# Editing an antibody Fv against a methyltransferase DNA-binding domain

The target was a methylated-DNA-[protein]-cysteine S-methyltransferase DNA binding domain-containing protein from Actinomycetota.

Target sequence (residues cited without a prefix): MTPRAELVLERVRAIPPGFVRAYSDLDPGAPRFAGAVLSASDDPELPWHRVVRADGSVPKGARQRALLEAEEVPFRGDRVDMRAARIPSGADVASG

Starting Fv (heavy chain H: and light chain L:, each numbered sequentially): VH: QVQLQQSGAEVKKPGESLKISCKGSGYRFTSYFIGWVRQMPGKGLEWMGIIFPGNSATRYSPSFQGQVTISADKSISTAYMQWSSLKASDTAMYYCARLLRFFGFSSSGKDDEANGIWGQGTMVTVSS VL: DIQMTQSPSTLSASVGDRVTITCRASQSISKFLAWYQQKPGKAPKLLIYQASTLRSGVPSRFSGSESGTEFTLTISSLQPDDFATYYCQQYYLFEWTFGQGTKLEIK

Co-folded model of the target and the binder:
Amino acid sequence: MTPRAELVLERVRAIPPGFVRAYSDLDPGAPRFAGAVLSASDDPELPWHRVVRADGSVPKGARQRALLEAEEVPFRGDRVDMRAARIPSGADVASG
Amino acid sequence: QVQLQQSGAEVKKPGESLKISCKGSGYRFTSYFIGWVRQMPGKGLEWMGIIFPGNSATRYSPSFQGQVTISADKSISTAYMQWSSLKASDTAMYYCARLLRFFGFSSSGKDDEANGIWGQGTMVTVSS
Amino acid sequence: DIQMTQSPSTLSASVGDRVTITCRASQSISKFLAWYQQKPGKAPKLLIYQASTLRSGVPSRFSGSESGTEFTLTISSLQPDDFATYYCQQYYLFEWTFGQGTKLEIK
């Protein structure tokens, strides 16, 4: 596994229950690469459900929503309420 | 056991710099937000800002933006608040606290004891 | 920004009384509301989180409830140890906000 892919997985494993990250938070500029890394992982403990689209939509549908709701991730309609649940980006700390 | 231990009381003069600390132990420091709260003598609780030590992301209250700097050193599980130039109006008690968890393990009896953890406070007195 | 309006500012009561303290959020915060007790010189002590969940070790005379954006802390029968200042806090957003506080005093 490449160092870049390992970094993506490390970032996913660091997401605490009750929070989410967007694919672009895992590999800025390459969110499709982050998605591919997640899809290729065989780690049964990887919290893949805590990764959602930037607009709060859940790519794995009802199964992903159920896992997120069990962790009390807030939803607004069919989307995660990203204002409440998305971990702030560290890359832009100064923009705060 | 989960703890937040704050640095000791400070007596300073206006214009001096100050850095106070909040050390987390008994948990994965990089996985929990740390918030800072001011309490002026005889007054209520005021949120100052928050940091996620895992990526050092910060958010400040508008009232404190540009007034203080919040930082963390994850290698020693410590968050900081820093003033470059103290004022007499900075006299207050300062608390750090872990963000209350949204997620399900905080509803179990075991994780419930770790919820709502606050540091003991750091009293800062700024007088000429 | 979410404002928390807490009332009353001061409440005088006697041992054995039932007391109620109220917080109103300026918008929906779901159930992400906490109640704290604070005594002079001490850090706030968490009593209730998720609006109604009693923290382990907190006496059962404390309870919390919610209706829309209104949240209530109730002490069913005051004890001498309960005279303190009480705060609500929303933790729905990362930008925490606290109510103004309620000083519960002996009558």

All structures and binding effects described here were computed, not measured.

## 1. Edits at H:33, H:103 and H:105

With F to H at position H:33 (CDR-H1), F to Y at H:103 and F to M at H:105 (both CDR-H3), the design was predicted to bind less strongly than its parent, the starting Fv. H:H33 still lay against F19, I87 and P88, but brought a polar ring to a hydrophobic patch. H:M105 lost the packing on P17, and neither ring at H:103 engaged the target steadily. The edits were dropped.

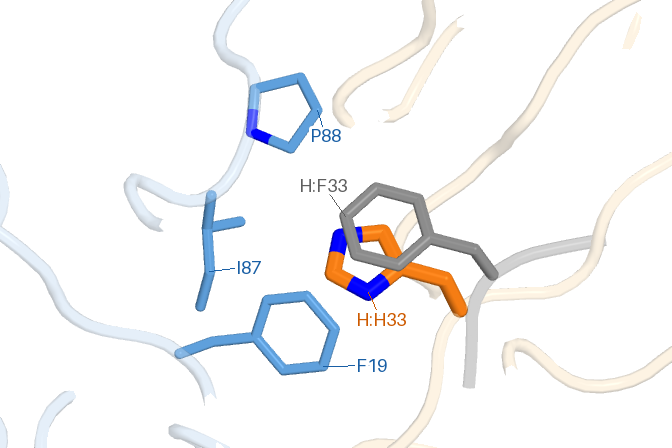
F to H at H:33 near F19, I87 and P88, with the old side chain gray, the new one orange and target residues blue. In every panel, a dashed line is a polar contact in that particular model; some don't hold up in repeat predictions, and the text doesn't count them.

## 2. Edits at H:33, H:58 and L:94

F to W at position H:33, T to A at H:58 (CDR-H2) and F to L at L:94 (CDR-L3) were predicted to make a looser binder, and the parent was retained. H:W33 kept the old contacts, while H:58 had only grazed V93. The smaller L:L94 reached F19 and P88 but no longer A84 or R86, and H:N55 lost its hydrogen bond to the P88 backbone.

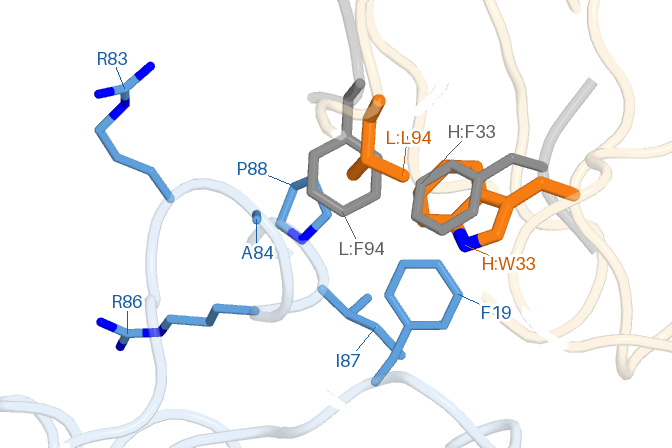
F to L at L:94 and F to W at H:33, with F19, R83, A84, R86, I87 and P88.

## 3. Edits at H:52 and L:94

After F to L at position H:52 (CDR-H2) and F to S at L:94, predicted affinity was much lower than the parent's. H:52 exchanged I87 for P16, and the serine kept only a faint contact with P88. Removing both rings probably left the hydrophobic surface around F19 and I87 poorly covered. Neither edit was kept.

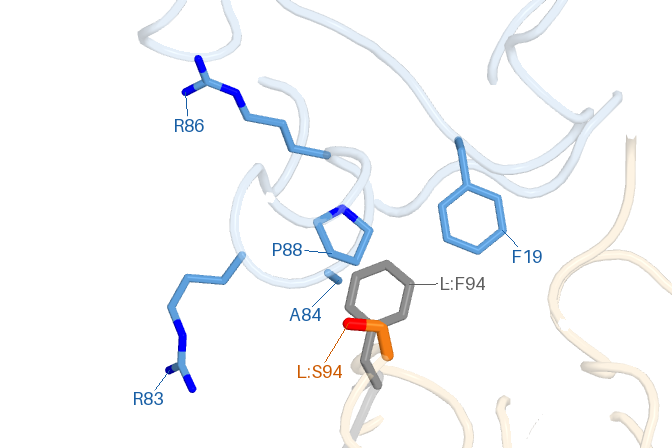
F to S at L:94, with F19, R83, A84, R86 and P88.

## 4. Edits at H:103 and L:94

The design carrying F to W at position H:103 and F to E at L:94 was predicted to bind far less strongly and was discarded. No reliable arrangement of the complex emerged, so its contacts could not be read. Placing a charge where a ring had lain against F19 and P88 was a plausible cause.

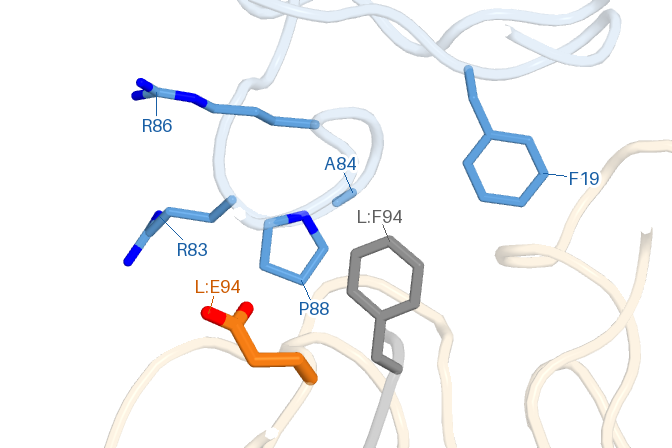
F to E at L:94, with F19, R83, A84, R86 and P88.

## 5. Edits at H:57 and L:92

A to G at position H:57 (CDR-H2) and Y to S at L:92 (CDR-L3) loosened the modeled binding, leaving the parent in place. The glycine only brushed P88, S89 and G90, where alanine had rested on P88. L:Y92 had packed against P74 and A84 and hydrogen-bonded to D81; serine was apparently too short for either role.

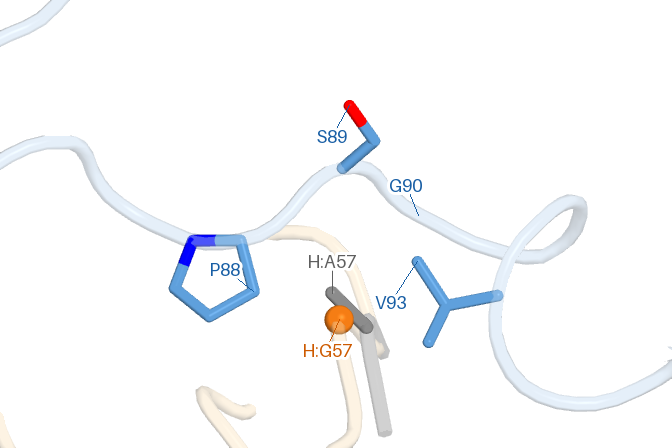
A to G at H:57, with P88, S89, G90 and V93.

## 6. Edits at H:54 and H:57

With G to F at position H:54 (CDR-H2) and A to G at H:57, predicted affinity was higher, and this design became the parent. H:54, previously without a steady contact, now lay against E10, R11 and A14 on a target helix. Because H:G57 also appeared in design 5, the added nonpolar contact was the likelier source of the gain, although it was not tested alone.

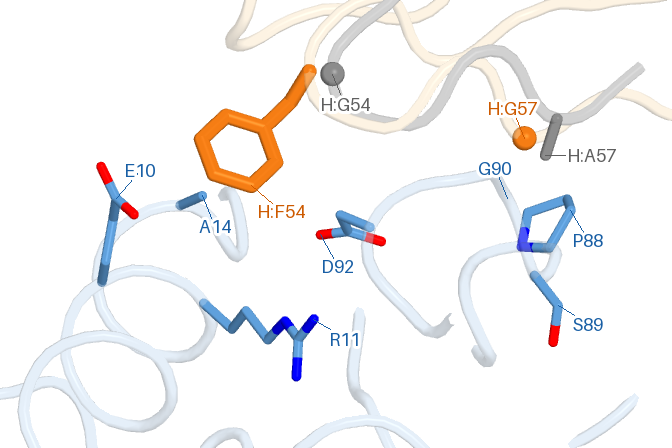
A to G at H:57 and G to F at H:54, with E10, R11, A14, P88, S89, G90 and D92.

## 7. Edits at H:55 and L:32

The design with N to D at position H:55 (CDR-H2) and F to R at L:32 (CDR-L1) was predicted to bind more strongly. H:55 traded its hydrogen bonds to the P88 and A91 backbone, and its packing on G90 and D92, for a salt bridge with R21. L:R32 still packed against E72 and added a hydrogen bond to its backbone. Each new charge complemented its target neighbor, and both edits were carried forward.

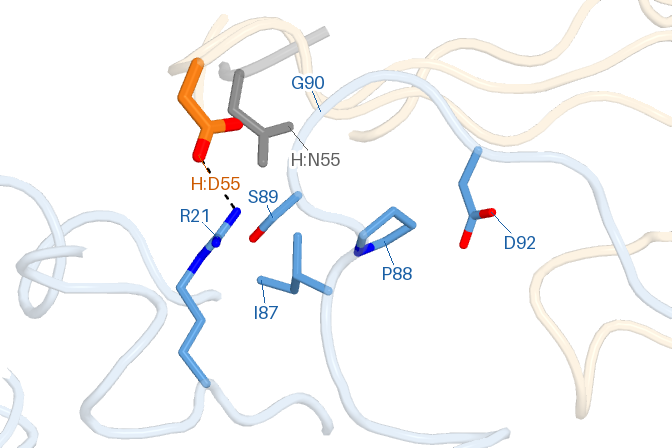
N to D at H:55, with R21, I87, P88, S89, G90 and D92.

## 8. Edits at H:33, H:99 and H:102

F to L at position H:33, with L to I at H:99 and F to Y at H:102 (both CDR-H3), was predicted to make a tighter binder, which became the parent. H:L33 kept I87 but released F19 and P88, H:I99 stayed on F19, and H:102 moved from F19 to E72. Meanwhile H:F52 gained A14 and R21, and H:F105 regained P17. The smaller leucine may have let the neighboring loops settle, but no edit was isolated.

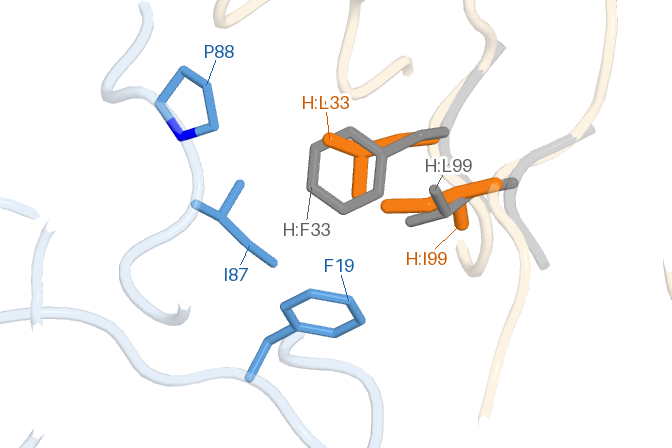
F to L at H:33 and L to I at H:99, with F19, I87 and P88.

## 9. Edits at H:52 and H:59

After F to Y at position H:52 and R to L at H:59 (CDR-H2), computed affinity was about the same, and the parent stayed. The tyrosine kept R21 and I87 and replaced packing on A14 and P16 with a hydrogen bond to the A14 backbone. H:L59 kept P88 and added A94. Both edits seemed tolerated, unless their effects canceled.

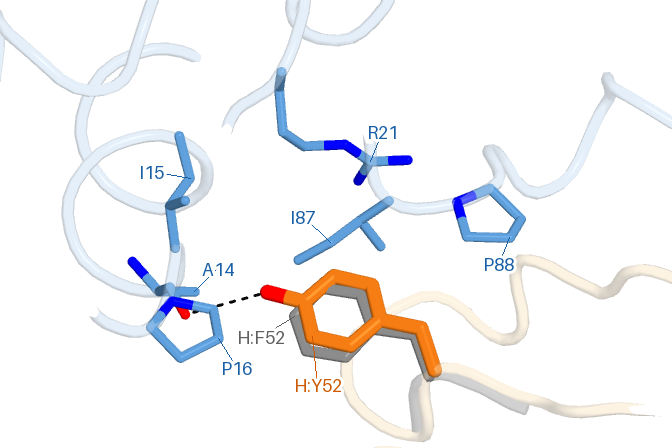
F to Y at H:52, with A14, I15, P16, R21, I87 and P88.

## 10. Edits at H:52 and H:105

The design with F to Q at position H:52 and F to Y at H:105 was expected to bind far less strongly and was dropped. Glutamine hydrogen-bonded to the A14 backbone, as tyrosine had, but lost the ring's packing, suggesting that packing mattered more. H:105 also left P17 and E71 for A70.

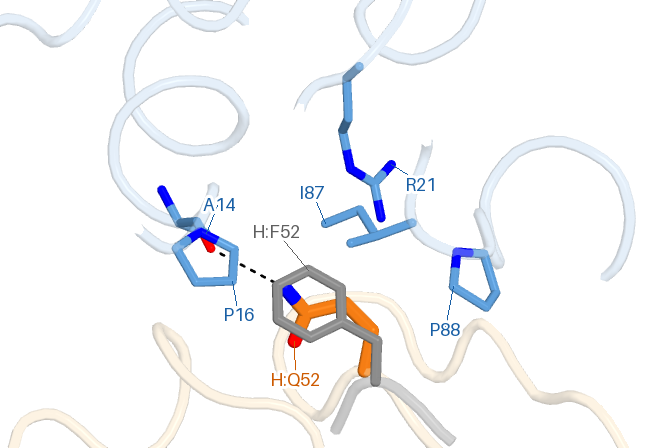
F to Q at H:52, with A14, P16, R21, I87 and P88.

## 11. Edits at H:52, H:54 and H:105

F to I at position H:52, F to R at H:54 and F to M at H:105 were predicted to make a looser binder and were not kept. The Fv shifted on the target. H:I52 lost P16 and R21 while reaching P88, and H:M105 made no steady contact. H:R54 formed a salt bridge with E10 but sat near R13, whose like charge may have offset it.

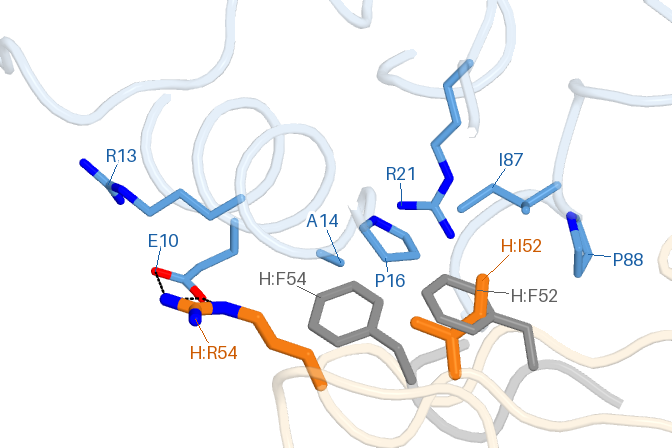
F to I at H:52 and F to R at H:54, with E10, R13, A14, P16, R21, I87 and P88.

## 12. Edits at H:33 and H:101

With L to W at position H:33 and R to W at H:101 (CDR-H3), predicted affinity was much lower, so the parent remained. H:W33 added P88 to I87, while H:101 merely grazed F19 instead of P16 and P17. H:F52 lost R21 and H:F105 lost E71, suggesting that the bulky rings disturbed their neighbors.

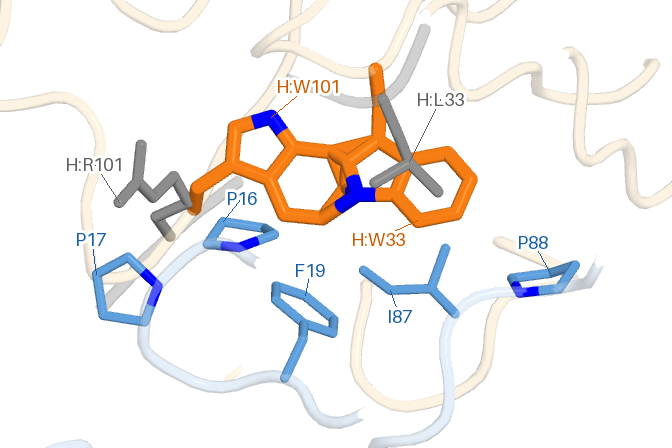
L to W at H:33 and R to W at H:101, with P16, P17, F19, I87 and P88.

## 13. Edits at H:33 and L:32

The design with L to V at position H:33 and R to I at L:32 was computed to bind less strongly and was discarded. The shorter valine scarcely reached I87. Isoleucine, lacking a side-chain donor, lost the hydrogen bond to the E72 backbone and made no lasting contact.

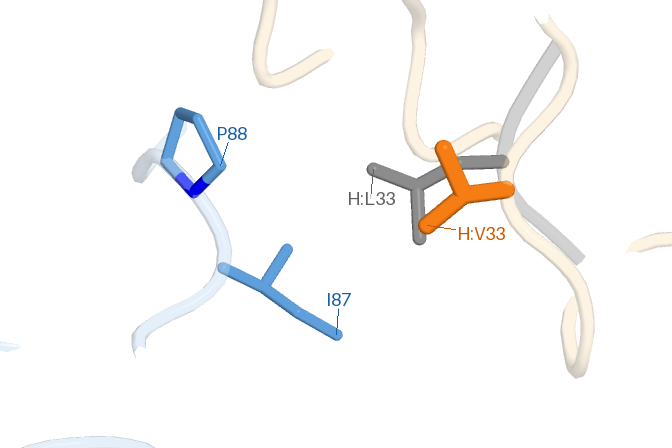
L to V at H:33, with I87 and P88.

## 14. Edits at L:32 and L:94

R to E at position L:32 and F to Y at L:94 were predicted to loosen binding, and neither was kept. L:E32 lost the backbone hydrogen bond and only grazed E72, which it would be expected to repel. L:Y94 hydrogen-bonded to the R86 backbone and kept F19 and P88, but stopped packing on A85, R86 and I87.

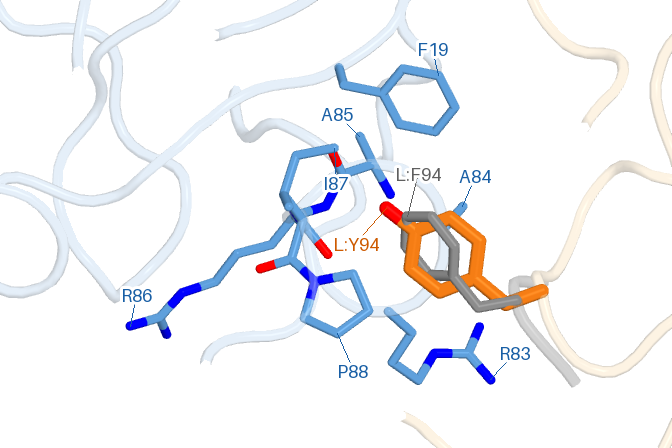
F to Y at L:94, with F19, R83, A84, A85, R86, I87 and P88.

## 15. Edits at H:101, H:102 and L:32

After R to I at position H:101, Y to P at H:102 and R to L at L:32, modeled affinity was much lower, and the parent stayed. H:I101 packed on F19 and H:P102 on G18, F19 and E72, but the Fv shifted and L:32 lost its hold on E72. Proline may also have constrained CDR-H3 unfavorably.

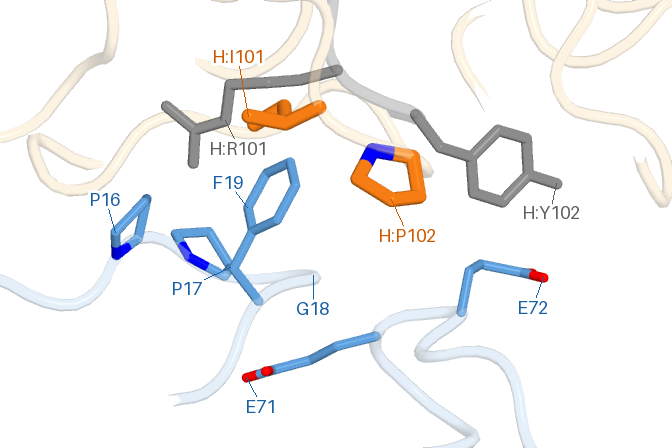
Y to P at H:102 and R to I at H:101, with P16, P17, G18, F19, E71 and E72.

## 16. Edits at H:54, H:101 and L:94

The design with F to Y at position H:54, R to N at H:101 and F to Y at L:94 was predicted to bind less strongly and was dropped. Both tyrosines kept most or all of the earlier packing and added hydrogen bonds, H:Y54 to E10 and L:Y94 to the A85 and R86 backbone. H:N101 reached F19 and L:E95 paired with R83, while H:Y102 lost E72. These largely favorable contacts did not explain the result.

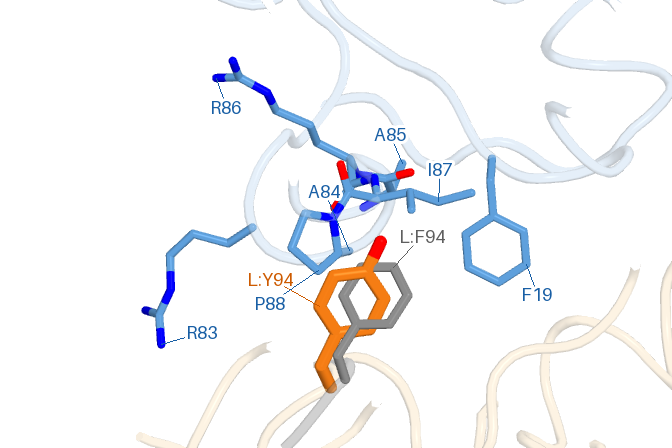
F to Y at L:94, with F19, R83, A84, A85, R86, I87 and P88.

## Final design and target preferences

Design 8 was the best overall and was predicted, with a confidently modeled interface, to bind far more strongly than the starting Fv. It combined the edits of designs 6, 7 and 8.

Final Fv: VH: QVQLQQSGAEVKKPGESLKISCKGSGYRFTSYLIGWVRQMPGKGLEWMGIIFPFDSGTRYSPSFQGQVTISADKSISTAYMQWSSLKASDTAMYYCARILRYFGFSSSGKDDEANGIWGQGTMVTVSS VL: DIQMTQSPSTLSASVGDRVTITCRASQSISKRLAWYQQKPGKAPKLLIYQASTLRSGVPSRFSGSESGTEFTLTISSLQPDDFATYYCQQYYLFEWTFGQGTKLEIK

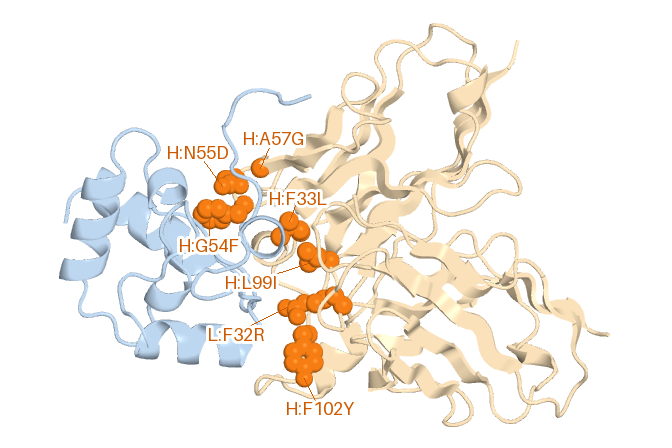
The final complex, with the target pale blue, the binder pale orange and side chains differing from the start as orange spheres.

The predictions favored nonpolar coverage of F19, I87 and P88, with phenylalanine at L:94, an aromatic ring at H:52, mid-sized leucine at H:33 and isoleucine at H:99. Around this center they favored H:F54 on the helix bearing E10, R11 and A14, H:F105 on P17 and E71, and H:Y102 on E72. The preferred polar partners were H:D55 for R21, L:R32 for the E72 backbone and L:Y92 for D81.

They disfavored designs that replaced L:F94, H:F105, L:R32 or H:R101, removed the ring at H:52, or put tryptophan or valine at H:33. Extra hydrogen bonds did not reliably raise predicted affinity. Because edits always came in combination, each single-position preference remained an inference.